Engineer: An exposed phenylalanine sits on the sheet of our target, a nuclear transport factor 2 family protein from Actinomycetes.

The target sequence: MTIDQITQLESDRYGAIVHANWDRFEELCHDDLRYTHATGVVDTRDSYLTKLRAGHYDYHSIDHPIESIWATPEFALVWGRMVARLRAGTVEKTIDNLTLSAWVRTDAGWRLIAQQPTPAGGRTPPS

The starting 68-residue minibinder: DHDDDESYEEEEEEEEEMEENFHESESESMLRILQILLAYFKKSGKKKLSPEAMQRFRRLLRAWRRNR

Co-folded model of the target and the binder:
Amino acid sequence: MTIDQITQLESDRYGAIVHANWDRFEELCHDDLRYTHATGVVDTRDSYLTKLRAGHYDYHSIDHPIESIWATPEFALVWGRMVARLRAGTVEKTIDNLTLSAWVRTDAGWRLIAQQPTPAGGRTPPS
Amino acid sequence: DHDDDESYEEEEEEEEEMEENFHESESESMLRILQILLAYFKKSGKKKLSPEAMQRFRRLLRAWRRNR
């Protein structure tokens, strides 16, 4: 099922980062990925991978619960949360954001094409 | 819809404050995601959105704004 596939792919992409499987992360990402970090900094697939391979980011753990997935045969949107402990540069830090990510279906499979953070603090479930 | 560039008149705010208090709303994040997806499908050619898929895009955005 597409929802089960996207759920597994979300786990795979975060796991690849935590376990330093850079080739796997690269395979999961679309060439045109735009990855917006909690800081507001935007990386491409290649610029993010350059930072990861160089050891600029070292993710110790990432909890990534999924709130919901909207999927079609052509694309999927994932509302989730990212709670991470990491070293960035020389600074140990944590992040805790709601996330919105997007996957597209290519001939070679699903590929992550976007991630956007939103603040988690002060949130109430009802709108 | 023209370019993505609406009246660009932001001022350079302290990056540290933006870094620690990045607070783009869920609506803004959704719009950025939809722009990325639209660019992908236009560029792809082979994976064109059908009229039905485009209509579904609009319905997803509307339902998300309703945010029940």

Analyst: That is target F75, which both binder helices touch. Every structure and binding effect here, however plausible, is computed rather than measured. Mutations are always in the binder, and their contact partners belong to the target.

Engineer: What does E19L+I36P do? Loop residue E19 has no steady partner, while I36, in helix 1, rests against R34, I113 and A114.

Analyst: It ranks far worse, and no reliable binding pose emerges. Proline probably disrupts the helix.

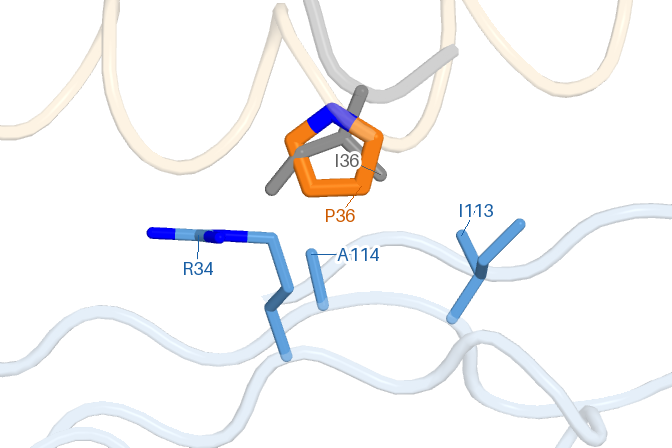
I36P near target R34, I113 and A114, with the old side chain gray, the new one orange and target residues blue. The close-ups each come from a single predicted structure, whose polar contacts are dashed; only those that persist from model to model count as bonds in the text.

Engineer: And H23S+S25A, where neither original residue holds a contact?

Analyst: Predicted affinity is about unchanged, so the start remains the current lead. The pose shifts, but A25 only grazes T118 and S23 stays free.

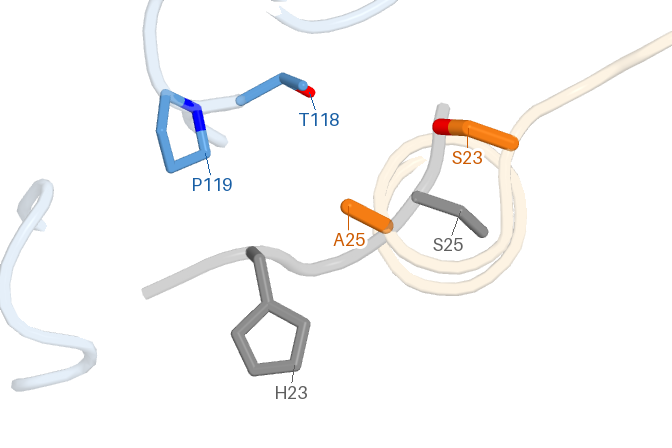
H23S+S25A with target T118 and P119.

Engineer: In E24M+I36E, E24 brushes Q116, P117 and P119, and I36 covers R34, I113 and A114. What happens?

Analyst: The calculation strongly disfavors it and finds no convincing pose. Burying a charge against nonpolar I113 is a likely cost.

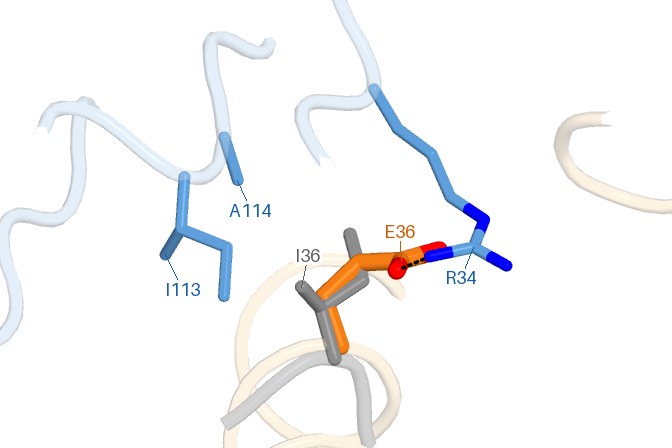
I36E with target R34, I113 and A114.

Engineer: What about K47W+F57L? Loop residue K47 skims R105, T106 and D107, and F57, in helix 2, meets F75.

Analyst: It ranks better and becomes the current lead. L57 keeps F75, while W47 has no lasting contact. The pose shifts, bringing binder K46, L49 and S50 onto the target, though M30 loses L100. Smaller leucine may permit this resettling, but neither mutation is isolated.

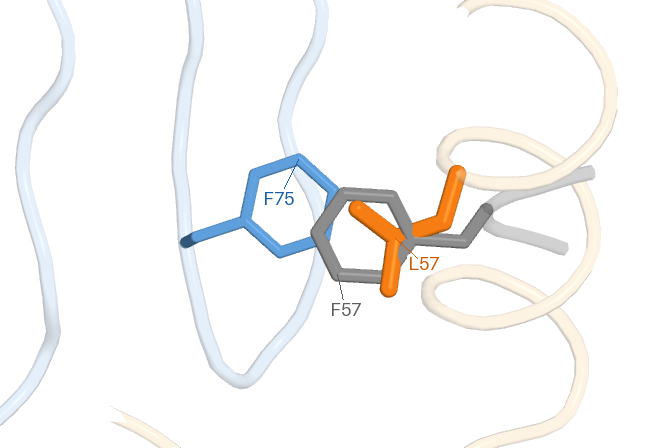
F57L with target F75.

Engineer: Next is H23S+R32I. H23 now touches P119, and R32, in helix 1, lies against Q116 near target R34.

Analyst: Predicted affinity is higher, and both mutations carry forward. I32 contacts R34 and Q116, and in a shifted pose S25 takes over P119. Removing repulsion between two arginines plausibly helps, especially as H23S changes little in its earlier pairing.

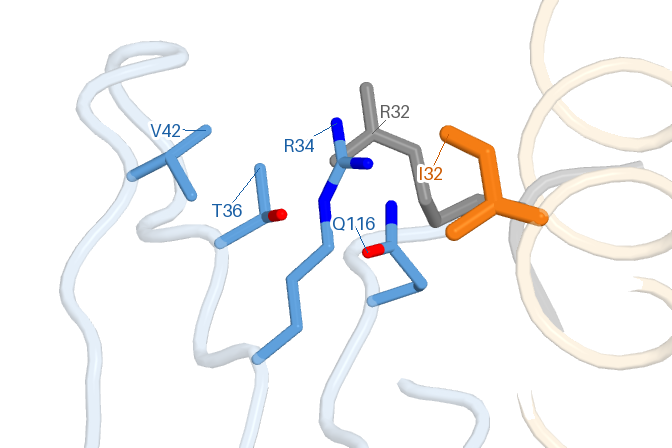
R32I with target R34, T36, V42 and Q116.

Engineer: How does F41K+K46Y fare? F41, in helix 1, covers E74 and F75, and K46 hydrogen-bonds to the R105 backbone.

Analyst: It underperforms badly in silico, with no dependable pose. Losing the ring beside F75 may be responsible, though the loop mutation could contribute.

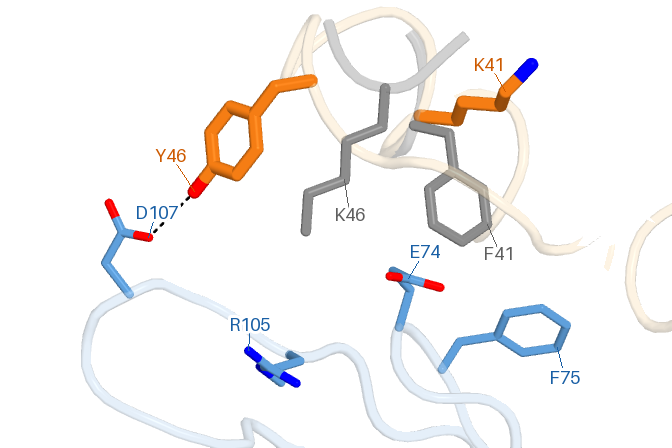
F41K+K46Y with target E74, F75, R105 and D107.

Engineer: And Y40D+R59K? Y40 touches H30, V104 and I113 and hydrogen-bonds to the R105 backbone. R59, in helix 2, leans on W70.

Analyst: That ranks far worse, and the binder cannot be placed confidently. Short, charged aspartate probably cannot fill tyrosine's largely nonpolar site, although R59K is not cleared.

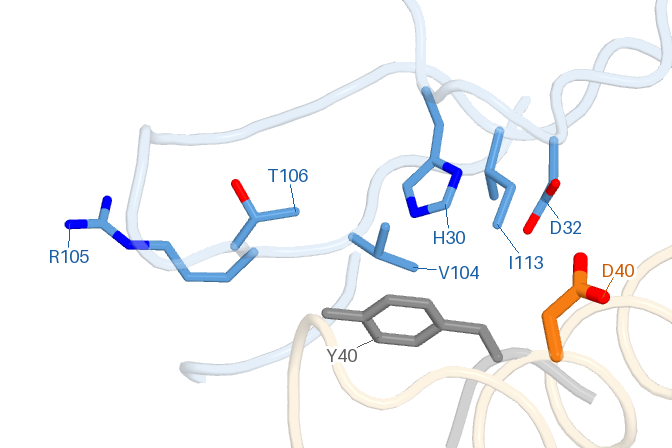
Y40D with target H30, V104, R105 and I113.

Engineer: N21H+I32S changes a free loop residue and the isoleucine against R34 and Q116. The result?

Analyst: Predicted affinity is lower. H21 grazes R123, and S32 hydrogen-bonds to Q116 but leaves R34. Position 32 seems to benefit from nonpolar bulk as well as from losing its charge.

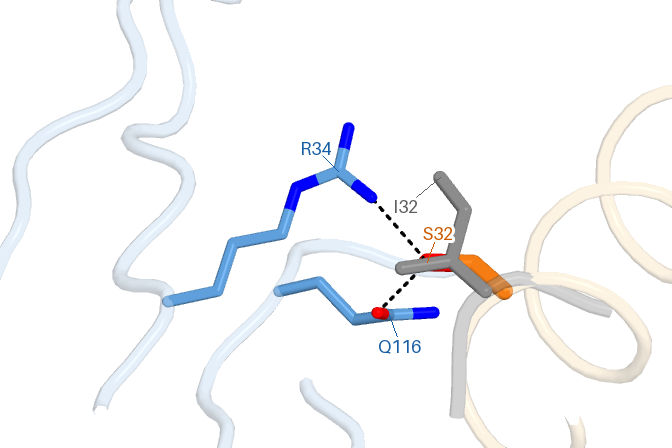
I32S with target R34 and Q116.

Engineer: What of S29A+R56L? S29 touches Q116, and R56 spans W70, T72 and F75. They hydrogen-bond to the backbones of P117 and S127, respectively.

Analyst: The pair outperforms the current lead in silico and replaces it. Both hydrogen bonds go, but A29 adds L100, L56 adds L77, and binder F22 settles onto W70 and W79. Nonpolar contact apparently outweighs those bonds, though the credit cannot be divided.

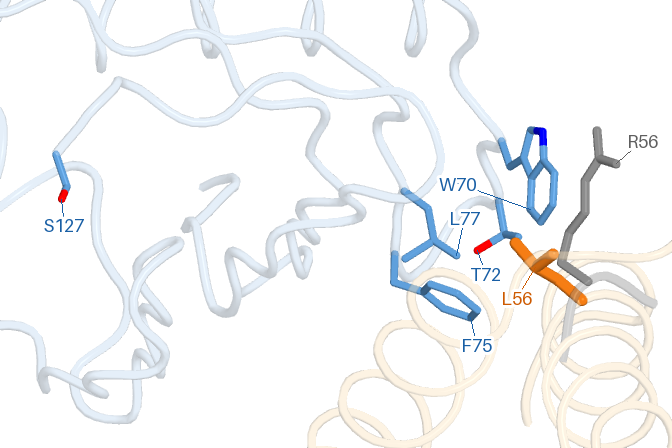
R56L with target W70, T72, F75, L77 and S127.

Engineer: Then M30F+L49I? M30, in helix 1, lies against W70 and W79, and loop residue L49 against E74.

Analyst: It is heavily disfavored by the calculation. F30 trades W70 for L100, binder F22 and E26 lose W79, and I49 hardly reaches E74. The rigid ring may crowd its neighbors, or isoleucine may fit the loop poorly.

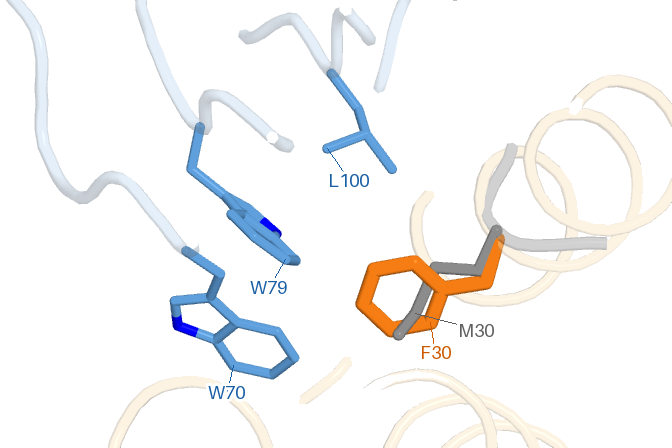
M30F with target W70, W79 and L100.

Engineer: How about E9N+M18E, at loop positions without stable contacts?

Analyst: It ranks about the same and is not kept. Neither new residue engages the target either.

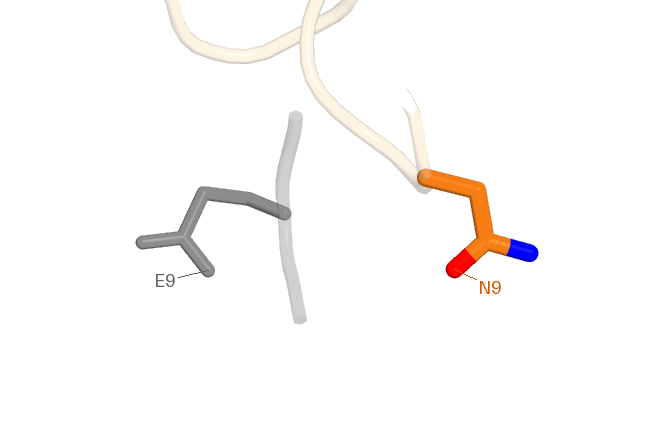
E9N, with the old binder laid onto the new pose and no target residue close enough to draw.

Engineer: F22W+L49H alters the loop contact with W70 and W79 and the one with E74. Where does it land?

Analyst: It ranks worse. W22 keeps only W70, and H49 lets go of E74. Either loss could explain it.

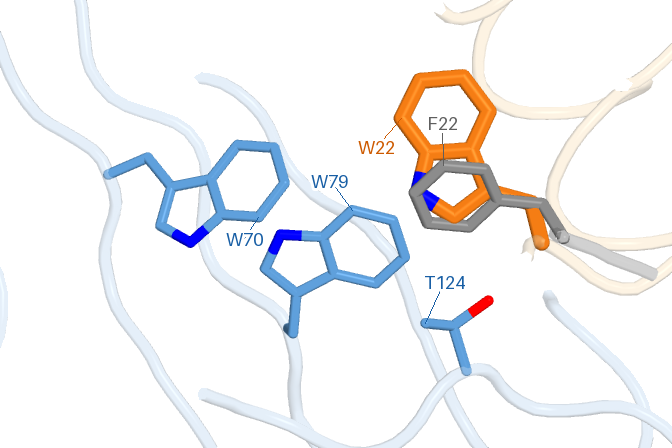
F22W with target W70, W79 and T124.

Engineer: And E15L+L49A, changing a free loop residue and that same leucine on E74?

Analyst: Predicted affinity is far lower. A49 scarcely touches E74, and neighboring S50 loses P73. Leucine's reach and shape may hold this loop in place.

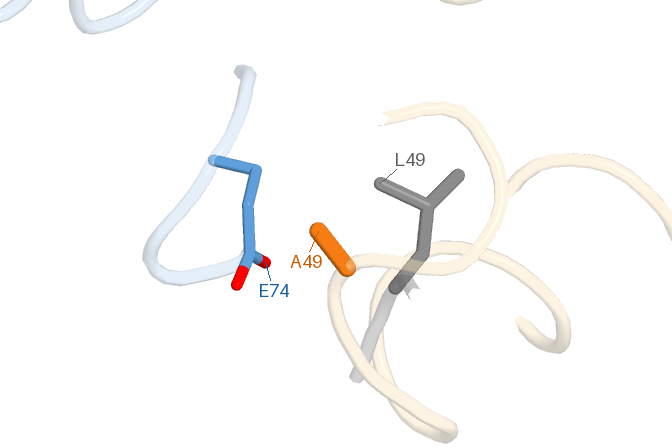
L49A with target E74.

Engineer: E15L+I36V pairs that free position with the isoleucine on R34 and I113. What follows?

Analyst: The calculation is indifferent, so the current lead stays. V36 keeps both contacts, and L15 makes none. E15L looks harmless, which points to L49A in the previous trial.

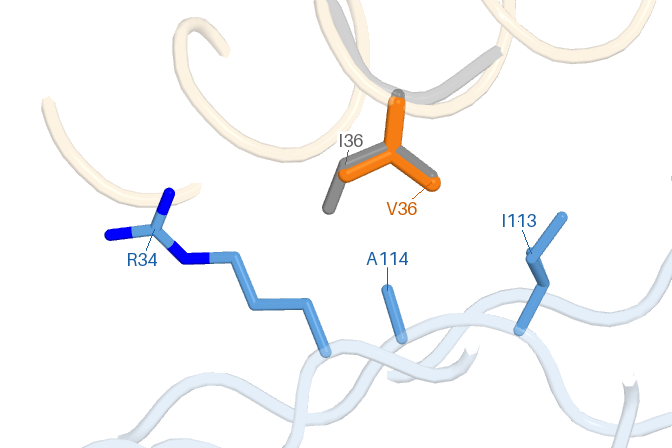
I36V with target R34, I113 and A114.

Engineer: What about S25N+I36W? S25, early in helix 1, meets T118 and P119, and I36 still meets R34 and I113.

Analyst: It underperforms in silico. Those contacts persist, and N25 and W36 add hydrogen bonds to the P119 and D32 backbones, respectively. The contacts do not explain the drop, though tryptophan may be too bulky.

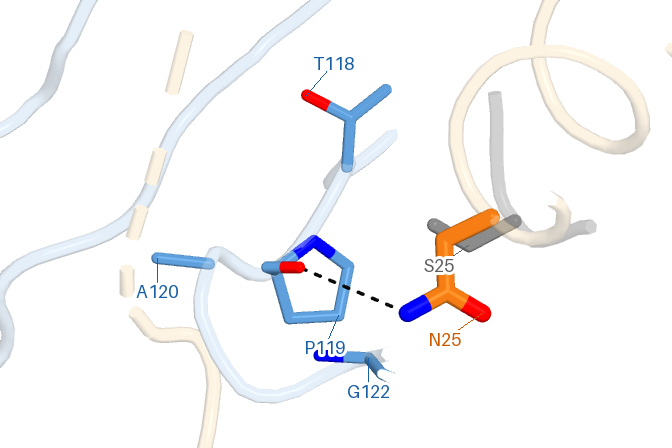
S25N with target T118, P119, A120 and G122.

Engineer: And S25K+R59I, replacing that serine on T118 and P119 and the arginine on W70?

Analyst: Predicted affinity holds about level, and neither is kept. K25 retains P119 while I59 only brushes W70, suggesting that the arginine is dispensable.

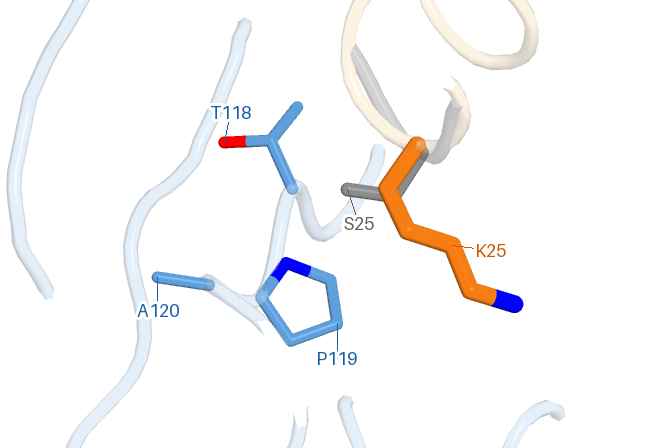
S25K with target T118, P119 and A120.

Engineer: In K43R+E52Y, K43 of helix 1 forms a salt bridge with D32, and E52 of helix 2 touches T72. How does it do?

Analyst: It is disfavored by the calculation. R43 keeps the bridge and Y52 adds A71, but L56 loses L77. Tyrosine may nudge helix 2, though the cause is uncertain.

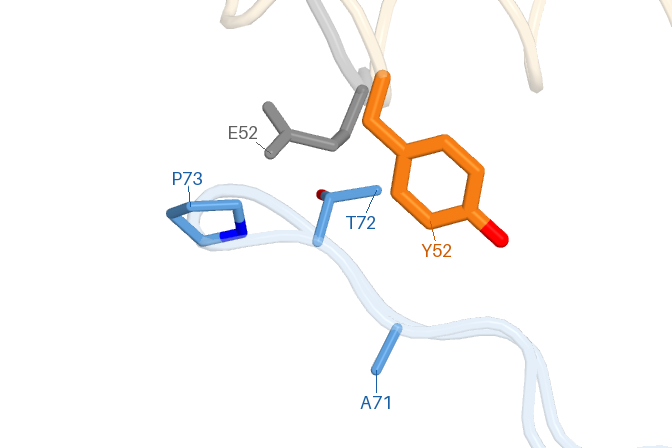
E52Y with target A71, T72 and P73.

Engineer: Which design is best overall?

Analyst: The one carrying K47W+F57L, H23S+R32I and S29A+R56L. It ranks far better than the start, with a confident predicted interface.

Its sequence: DHDDDESYEEEEEEEEEMEENFSESESEAMLIILQILLAYFKKSGKWKLSPEAMQLLRRLLRAWRRNR

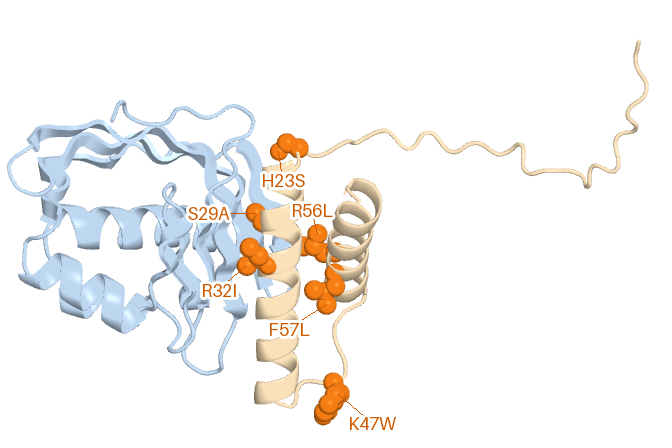
The final complex, with the target pale blue, the binder pale orange and side chains that differ from the start as orange spheres.

Engineer: So what does this target want from a binder?

Analyst: The predictions favor nonpolar side chains fitted to its sheet. On helix 1, that means small A29 by L100, I32 beside R34, I33 over L100 and A102, and isoleucine or valine at 36. Aromatic Y40 lies on V104 and I113, with K43 pairing with D32 nearby. Binder L37, F41, L56 and L57 surround target F75, F22 and flexible M30 cover W70 and W79, and L49 holds the loop against E74.

Mostly on the evidence of paired mutations, the predictions disfavor proline or great bulk at 36, charge at 32, 36, 40 or 41, larger rings at 22 or a ring at 30, and replacing L49. Extra hydrogen bonds alone do not ensure higher predicted affinity.